Biochemist: A tryptophan on one of the target's helices lies at the edge of this site, against a phenylalanine from the binder. The target is an HNH nuclease domain-containing protein, possibly just one domain of it, and the binder is a 79-residue minibinder with two helices.

The target sequence: MSYDHTDHGKWSETGVPKKGWNCVGVDDLGEPSQTCEMCGTAEIRYVHIMHHPDYPADLSVGCICAENMEQDYVRPREREKRLRTLAARRKTWRRRQWKVSGRGNWYLNTEGYNLVIVPSGRKWRVVVSNRATGASQTGRTEFSLESEAQVAALTALVWAKDHLPS

The starting binder: DVENSDNLSKEEKKIYRYAKKQMILFFQLYLRKKAQLFIDGQFASEEEEAQMKEIIRRYYKSFEFYKKIYLKYLKKALQ

Predicted starting complex, target first:
Amino acid sequence: MSYDHTDHGKWSETGVPKKGWNCVGVDDLGEPSQTCEMCGTAEIRYVHIMHHPDYPADLSVGCICAENMEQDYVRPREREKRLRTLAARRKTWRRRQWKVSGRGNWYLNTEGYNLVIVPSGRKWRVVVSNRATGASQTGRTEFSLESEAQVAALTALVWAKDHLPS
Amino acid sequence: DVENSDNLSKEEKKIYRYAKKQMILFFQLYLRKKAQLFIDGQFASEEEEAQMKEIIRRYYKSFEFYKKIYLKYLKKALQ
């Protein structure tokens, strides 16, 4: 028995546009906990929020429906893959062993990057540097706790891989 | 409770359940995106930050849309 997402739910409903949708947000729900509004059958974890000017509500859909609604078979998969990669990295990030520098700052060397938790008044910021090139950036957000900054440093690492490549 | 109400038809109960589910979803998405802006904003350009703020606004508008429907049918069910 074959399954076709476009044969069910809102795909067959009169008055629902079948293309011309755009994605206005994508989010990781943590577990499959939402039924795709467009097909009515897929249980989804990564929810794509879709907008169409001729439809009065944004729809929450899975990747396959998003591809068909956008008529784009690359971007929905790519944005979902980015969320899956981040989710996998978050699982192990808390177990990383931060070291203390000679100046007393927590730091971590990983994947060719250096991450440092630096004081900013009574708060903390993340600094990320490419160890090969020396390129560096300080994050603008000030965290109240060192542990919050350490968790947030994963975002710095992901950002640096895109913006401070070797 | 709303599921046992004689004041709502089967269709109206279905609309109520759907609106409640979507209202909760969009409020959770709104809160999650705000938290994400705090963390991801540490390296975001002004344009990227504005885009995230627009997503937050849209999620809140969707929450309000479904909340209005939810409350309409809740009120009818309790009459």

Structural biologist: All the structures and binding outcomes here are computational predictions, not experimental measurements. Each trial is compared with the parent sequence, the best design up to that point.

Biochemist: The first trial is F38Y + A44S. Binder Phe38, in helix 1, rests on target Thr141 and Phe143, and the backbone of loop residue Ala44 hydrogen-bonds to target Arg140. How would you describe the impact on binding?

Structural biologist: Negligible, the model suggests. The old contacts persist, while Tyr38 adds a hydrogen bond to the target's Glu142 backbone and Ser44 adds one to Arg140. Such bonds may barely repay the cost of displacing water.

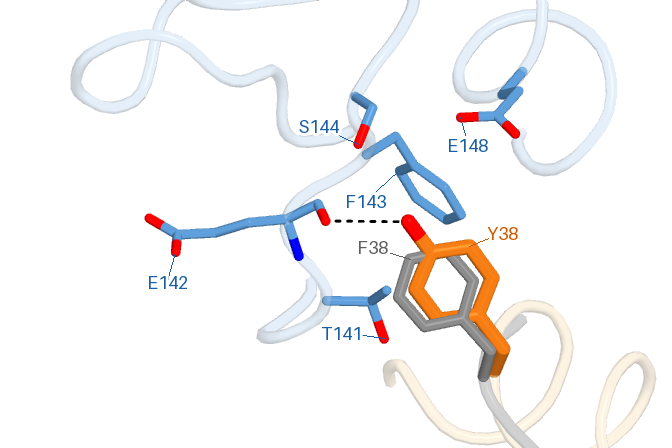
F38Y beside target Thr141, Glu142 and Phe143, with the old side chain gray, the new one orange and target residues blue. Each close-up shows one of several predicted models, with close polar atoms joined by dashes; only those that persist from model to model count as bonds in the text.

Biochemist: Should A44I, at that same link to Arg140, be avoided?

Structural biologist: Not necessarily; it's predicted to be neutral. Ile44 keeps the backbone hydrogen bond, and its extra bulk finds no partner.

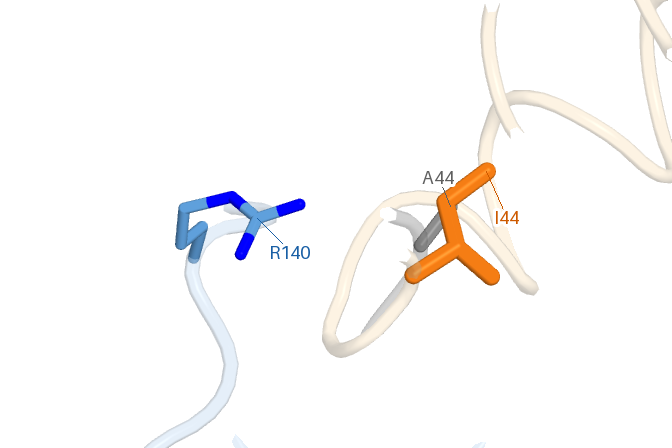
A44I beside target Arg140.

Biochemist: Binder Arg17 and Leu71, one in each helix, have no lasting target contact. Does R17K + L71M push affinity up or down?

Structural biologist: Neither direction, in the prediction. Both conservative replacements also stay clear of the target.

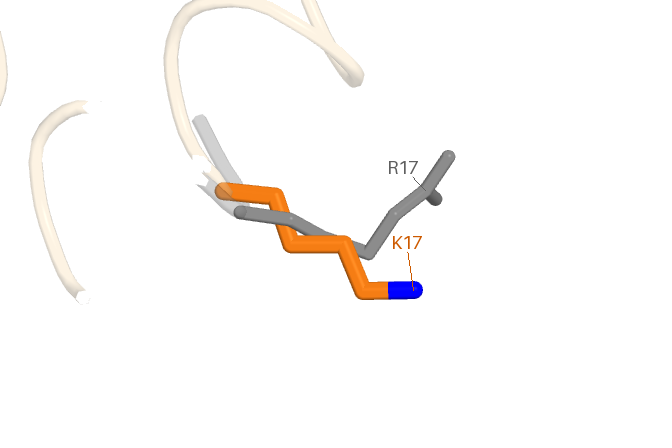
R17K, with no target residue near enough to draw.

Biochemist: Binder Leu29, in helix 1, sits against target Asp27, Val47 and Ile49, while Ile55, in helix 2, grazes target Val24 and Gly25. Give me a call on L29F + I55T: keep, cut, or indifferent?

Structural biologist: Cut; predicted binding worsens sharply. Phe29 keeps those neighbors and reaches the target's own Leu29, which binder Arg32 stops packing against. Thr55 hydrogen-bonds to the Val24 backbone. The ring may crowd the site, but this trial cannot separate the mutations.

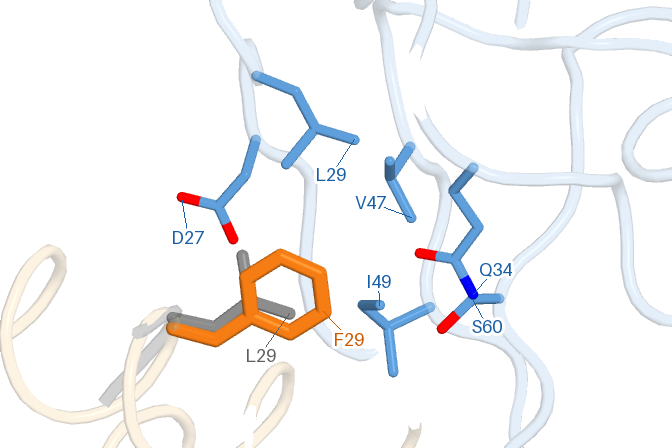
L29F among target Asp27, Leu29, Val47 and Ile49.

Biochemist: Binder Leu25, in helix 1, touches target Gln34. Arg58, in helix 2, lies against target Val24, hydrogen-bonds to His51 and forms a salt bridge with Asp58. Does L25Y + R58L strengthen binding?

Structural biologist: No, modelled binding gets much weaker. Tyr25 hydrogen-bonds to target Ser33 and Gln34, Leu58 touches only target Ile49, and contacts shift along helix 1. Losing arginine's polar network is a plausible cause, though the tyrosine could contribute.

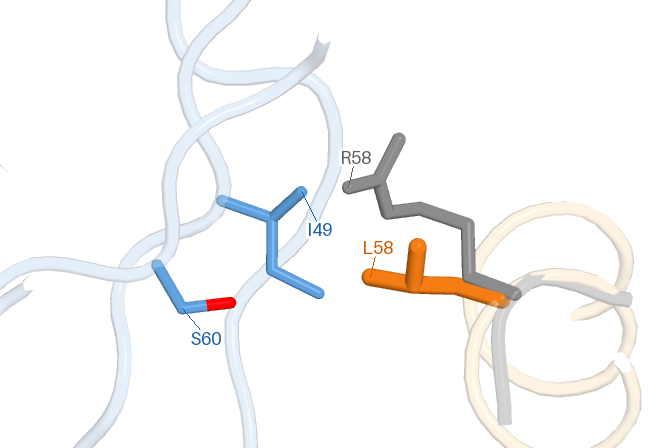
R58L near target Ile49 and Ser60, with the old binder laid onto the new pose.

Biochemist: Binder Lys33, in helix 1, forms a salt bridge with target Asp27. True or false: K33P changes binding very little.

Structural biologist: False; predicted binding deteriorates greatly. Pro33 has no stable target contact. It removes the charge and may also distort the helix, since proline lacks a backbone NH.

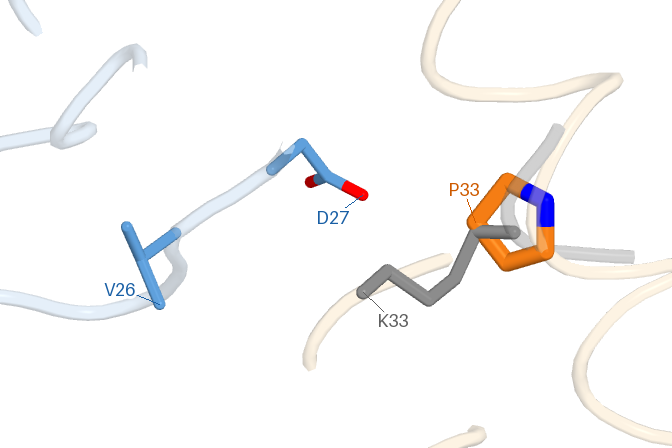
K33P near target Val26 and Asp27.

Biochemist: And the impact of K33Y, replacing that same salt bridge?

Structural biologist: Strongly negative, the model says. Tyr33 also fails to engage the target, and although binder Arg32 now pairs with Asp27, that seems a poor substitute. Tyrosine fits a helix better than proline, so losing lysine's charge is the likely common cause.

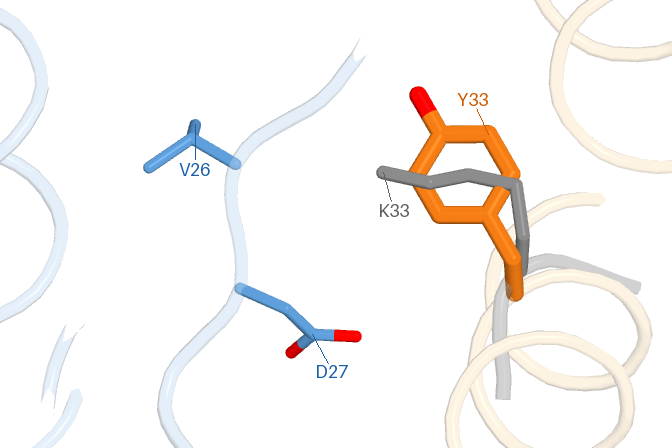
K33Y near target Val26 and Asp27.

Biochemist: Back to binder Leu25 and its contact with target Gln34. Should L25F be avoided?

Structural biologist: No, it boosts predicted binding and joins the parent sequence. Phe25 spans target Leu29, Gln34, Val47 and Ser60, while binder Leu29 lets go of Val47 and Arg32 stops packing against target Leu29. The ring probably covers this partly hydrophobic patch better than leucine can.

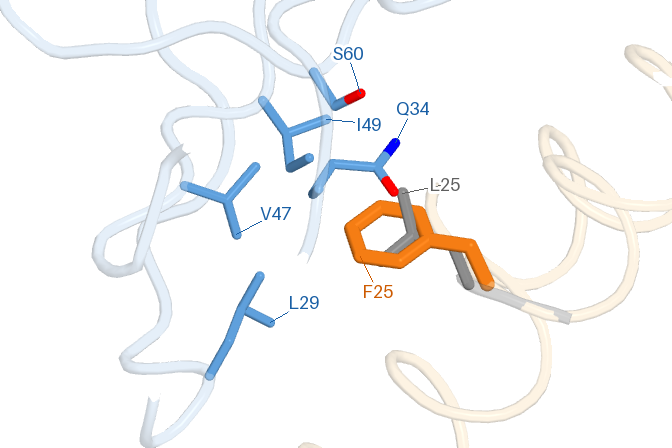
L25F among target Leu29, Gln34, Val47 and Ser60.

Biochemist: Binder Phe38 rests on target Thr141 and Phe143. Gln42, in the same helix, lies along target Gly139, Thr141 and Phe143, with hydrogen bonds to Arg140, Thr141 and Ala152. Does F38A + Q42N move affinity up or down?

Structural biologist: Neither, it seems from the model. Both positions lose Phe143, and Asn42 also loses Ala152, but hydrogen bonds to Arg140 and Thr141 remain. This stretch may depend more on its backbone than its side chains.

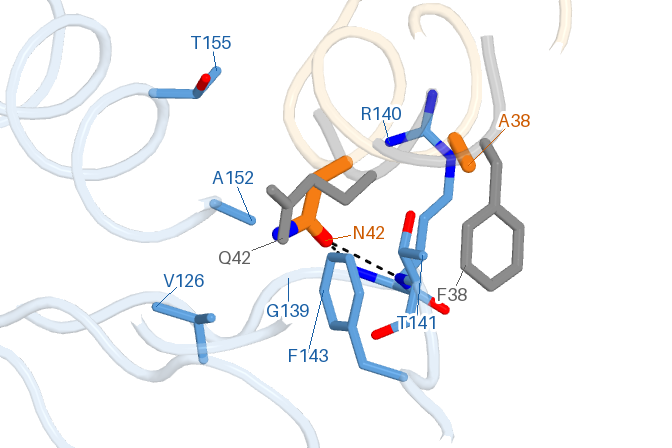
Q42N and F38A near target Gly139, Arg140, Thr141 and Phe143.

Biochemist: In the binder's helix 2, Ile55 skims target Val24 and Gly25, and Phe65 leans on target Pro56 and Ala57. Keep, cut, or indifferent on I55T + F65Y?

Structural biologist: Keep; computed binding improves, and both enter the parent sequence. Thr55 hydrogen-bonds to the Val24 backbone, Tyr65 retains the ring's packing, and binder Lys33 gains a hydrogen bond to the target's Val26 backbone. A small hydroxyl side chain plausibly suits an exposed strand backbone, but neither mutation can take sole credit.

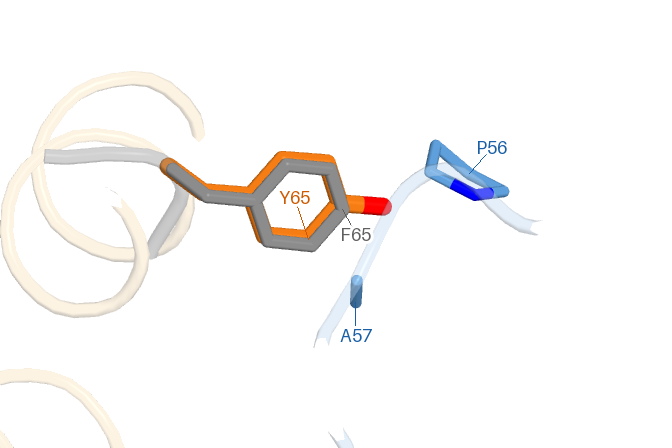
F65Y against target Pro56 and Ala57.

Biochemist: Binder Tyr59, in helix 2, covers target Gly25, Asp27 and Ile49 and hydrogen-bonds to Asp27. Does Y59Q strengthen binding?

Structural biologist: No, it is predicted to get weaker. Gln59 holds no lasting contact, although binder Arg32 and Gln36 take up bonds to Asp27. Those apparently cannot replace a ring that both covers the strands and presents a hydroxyl.

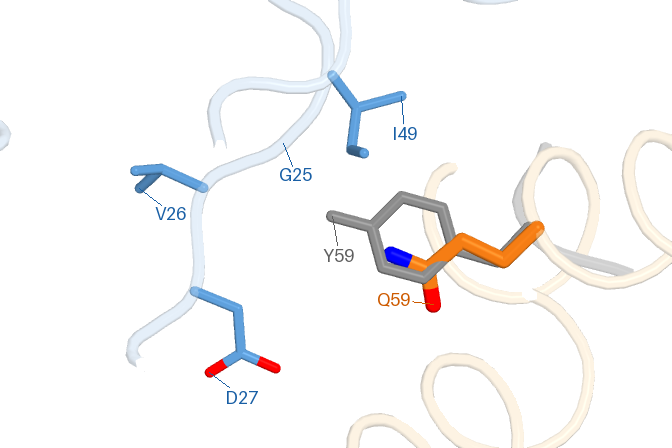
Y59Q near target Gly25, Asp27 and Ile49.

Biochemist: Binder Arg17 is off the interface, and Phe25 spans target Leu29, Gln34, Val47 and Ser60. True or false: R17K + F25T changes binding very little.

Structural biologist: False; modelled binding deteriorates. Lys17 touches nothing, and Thr25 only brushes Gln34. R17K appeared in a neutral pair earlier, so the uncovered patch is the likelier cause.

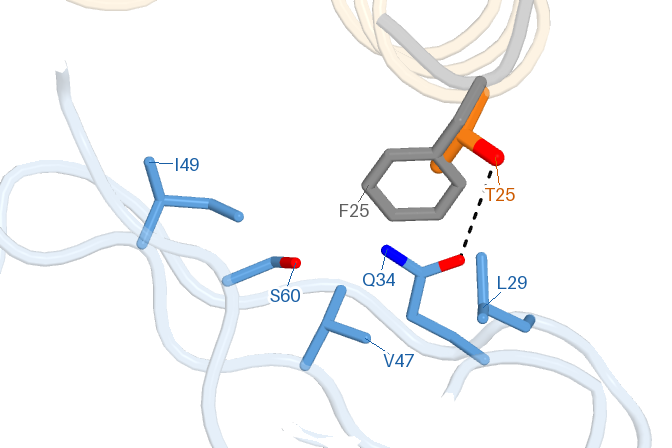
F25T near target Leu29, Gln34, Val47 and Ser60.

Biochemist: Binder Leu29 now contacts target Asp27 and Ile49, and Ser62, in helix 2, just reaches target Asp58. What is the impact of L29F + S62A?

Structural biologist: Very negative, by prediction. Ala62 loses that touch. Phe29 adds target Leu29 and Val47, but binder Lys33 loses its salt bridge to Asp27, and Tyr59 loses Asp27 altogether. Both trials containing L29F fall steeply, which suggests the ring is too bulky here, though it never appears alone.

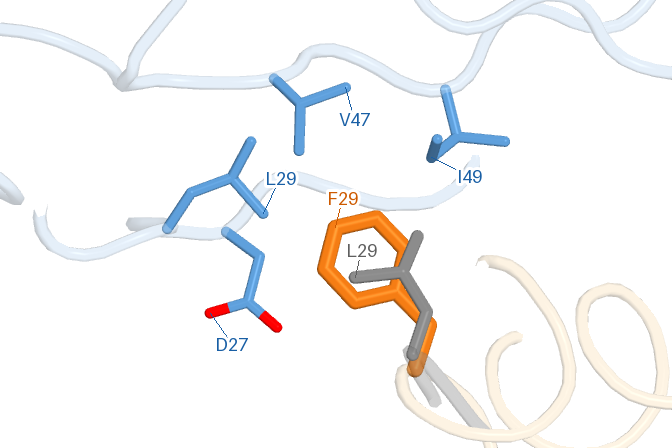
L29F among target Asp27, Leu29, Val47 and Ile49.

Biochemist: Binder Arg32, in helix 1, hydrogen-bonds to the target's Asp28 backbone. Should R32F be avoided?

Structural biologist: Not necessarily; the prediction is neutral. Phe32 trades that bond for packing against Asp27. Unlike Lys33, this position does not seem to need a charge.

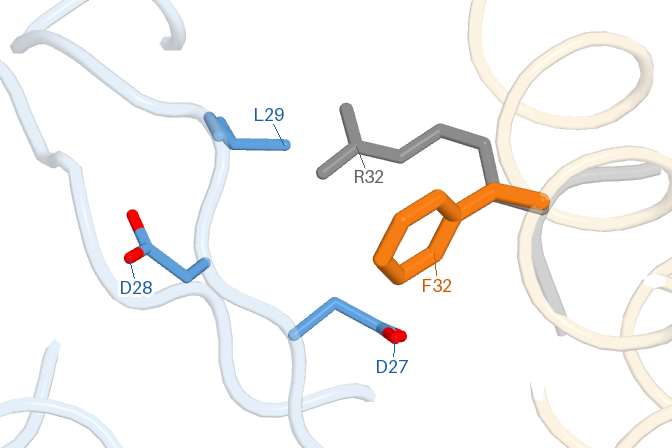
R32F near target Asp27, Asp28 and Leu29.

Biochemist: Binder Thr55 bonds to the target's Val24 backbone, and Tyr65 lies on target Pro56 and Ala57. Up or down for T55Q + Y65R?

Structural biologist: Down, in the model. Gln55 touches target Gly25 without the hydrogen bond, Arg65 keeps only Ala57, and binder Lys33 loses its bond to target Val26. Long, flexible side chains may fit less well, though either mutation could be responsible.

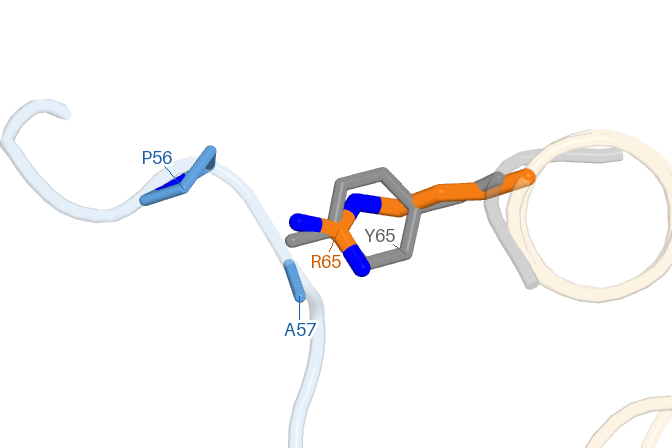
Y65R near target Pro56 and Ala57.

Biochemist: Binder Gln28, in helix 1, has no lasting target contact, and Phe38 sits on target Thr141 and Phe143. Your call on Q28N + F38L?

Structural biologist: Indifferent; predicted binding is flat. Asn28 stays clear, and Leu38 keeps only the backbone bond to Thr141. Binder Gln42 loosens from target Gly139 and Thr141, while Ile39 gains target Thr155. Again, the ring at 38 looks dispensable.

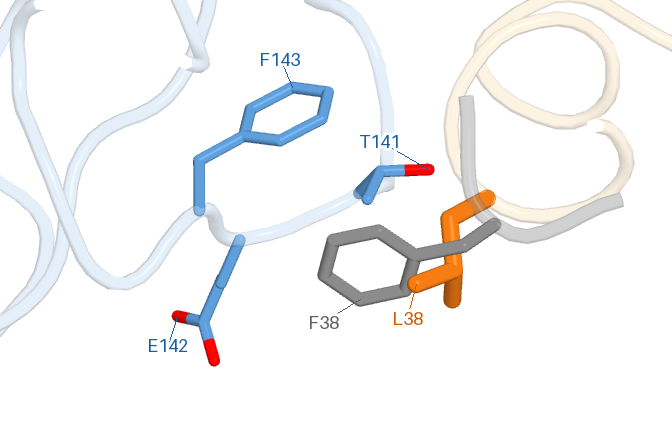
F38L near target Thr141, Glu142 and Phe143.

Biochemist: Binder Gly41, late in helix 1, hydrogen-bonds through its backbone to target Arg140. Does G41E strengthen binding?

Structural biologist: No, computed binding stays about the same. Glu41 keeps that bond but forms no salt bridge with the arginine, so its charge apparently goes unused.

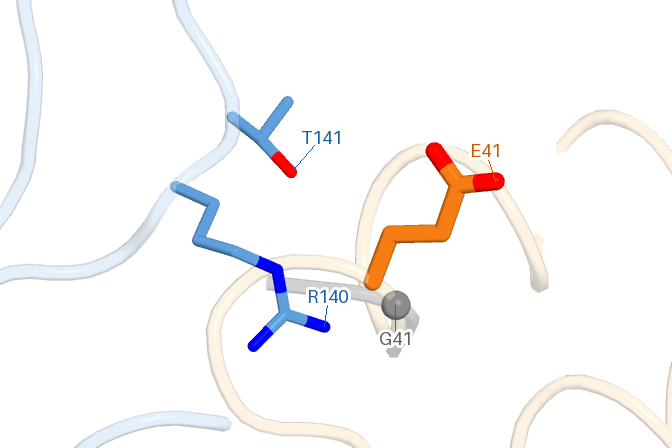
G41E near target Arg140 and Thr141.

Biochemist: Which design is best overall?

Structural biologist: The one carrying L25F + I55T + F65Y. It is predicted to bind far better than the start, with a confidently modelled interface.

Its sequence: DVENSDNLSKEEKKIYRYAKKQMIFFFQLYLRKKAQLFIDGQFASEEEEAQMKETIRRYYKSFEYYKKIYLKYLKKALQ

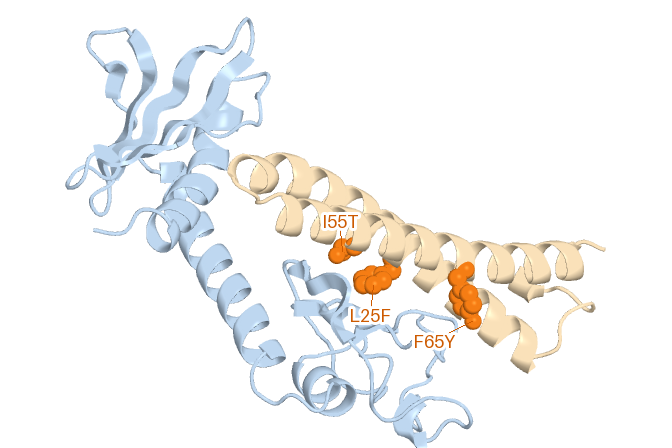
The final complex, with the target pale blue, the binder pale orange and side chains that differ from the start as orange spheres.

Biochemist: What does this target want from a binder?

Structural biologist: The predictions favor close coverage of its strands. On the binder, that means phenylalanine at 25 over the target's Val47 patch, a compact hydrophobic residue such as leucine at 29, and Lys33 and Tyr59 both engaging target Asp27. They also favor Thr55 together with Tyr65, and probably Arg58 facing target His51 and Asp58.

Binder positions 38, 41, 42 and 44 tolerate the substitutions tried, keeping backbone links around target Arg140 and Thr141. Binder Phe43 nestles against target Val128, Ala156 and Trp159, but no trial tests its importance. The predictions argue against removing the charge at 33 or the ring at 59 and, less certainly, against a small residue at 25 or a bulky ring at 29.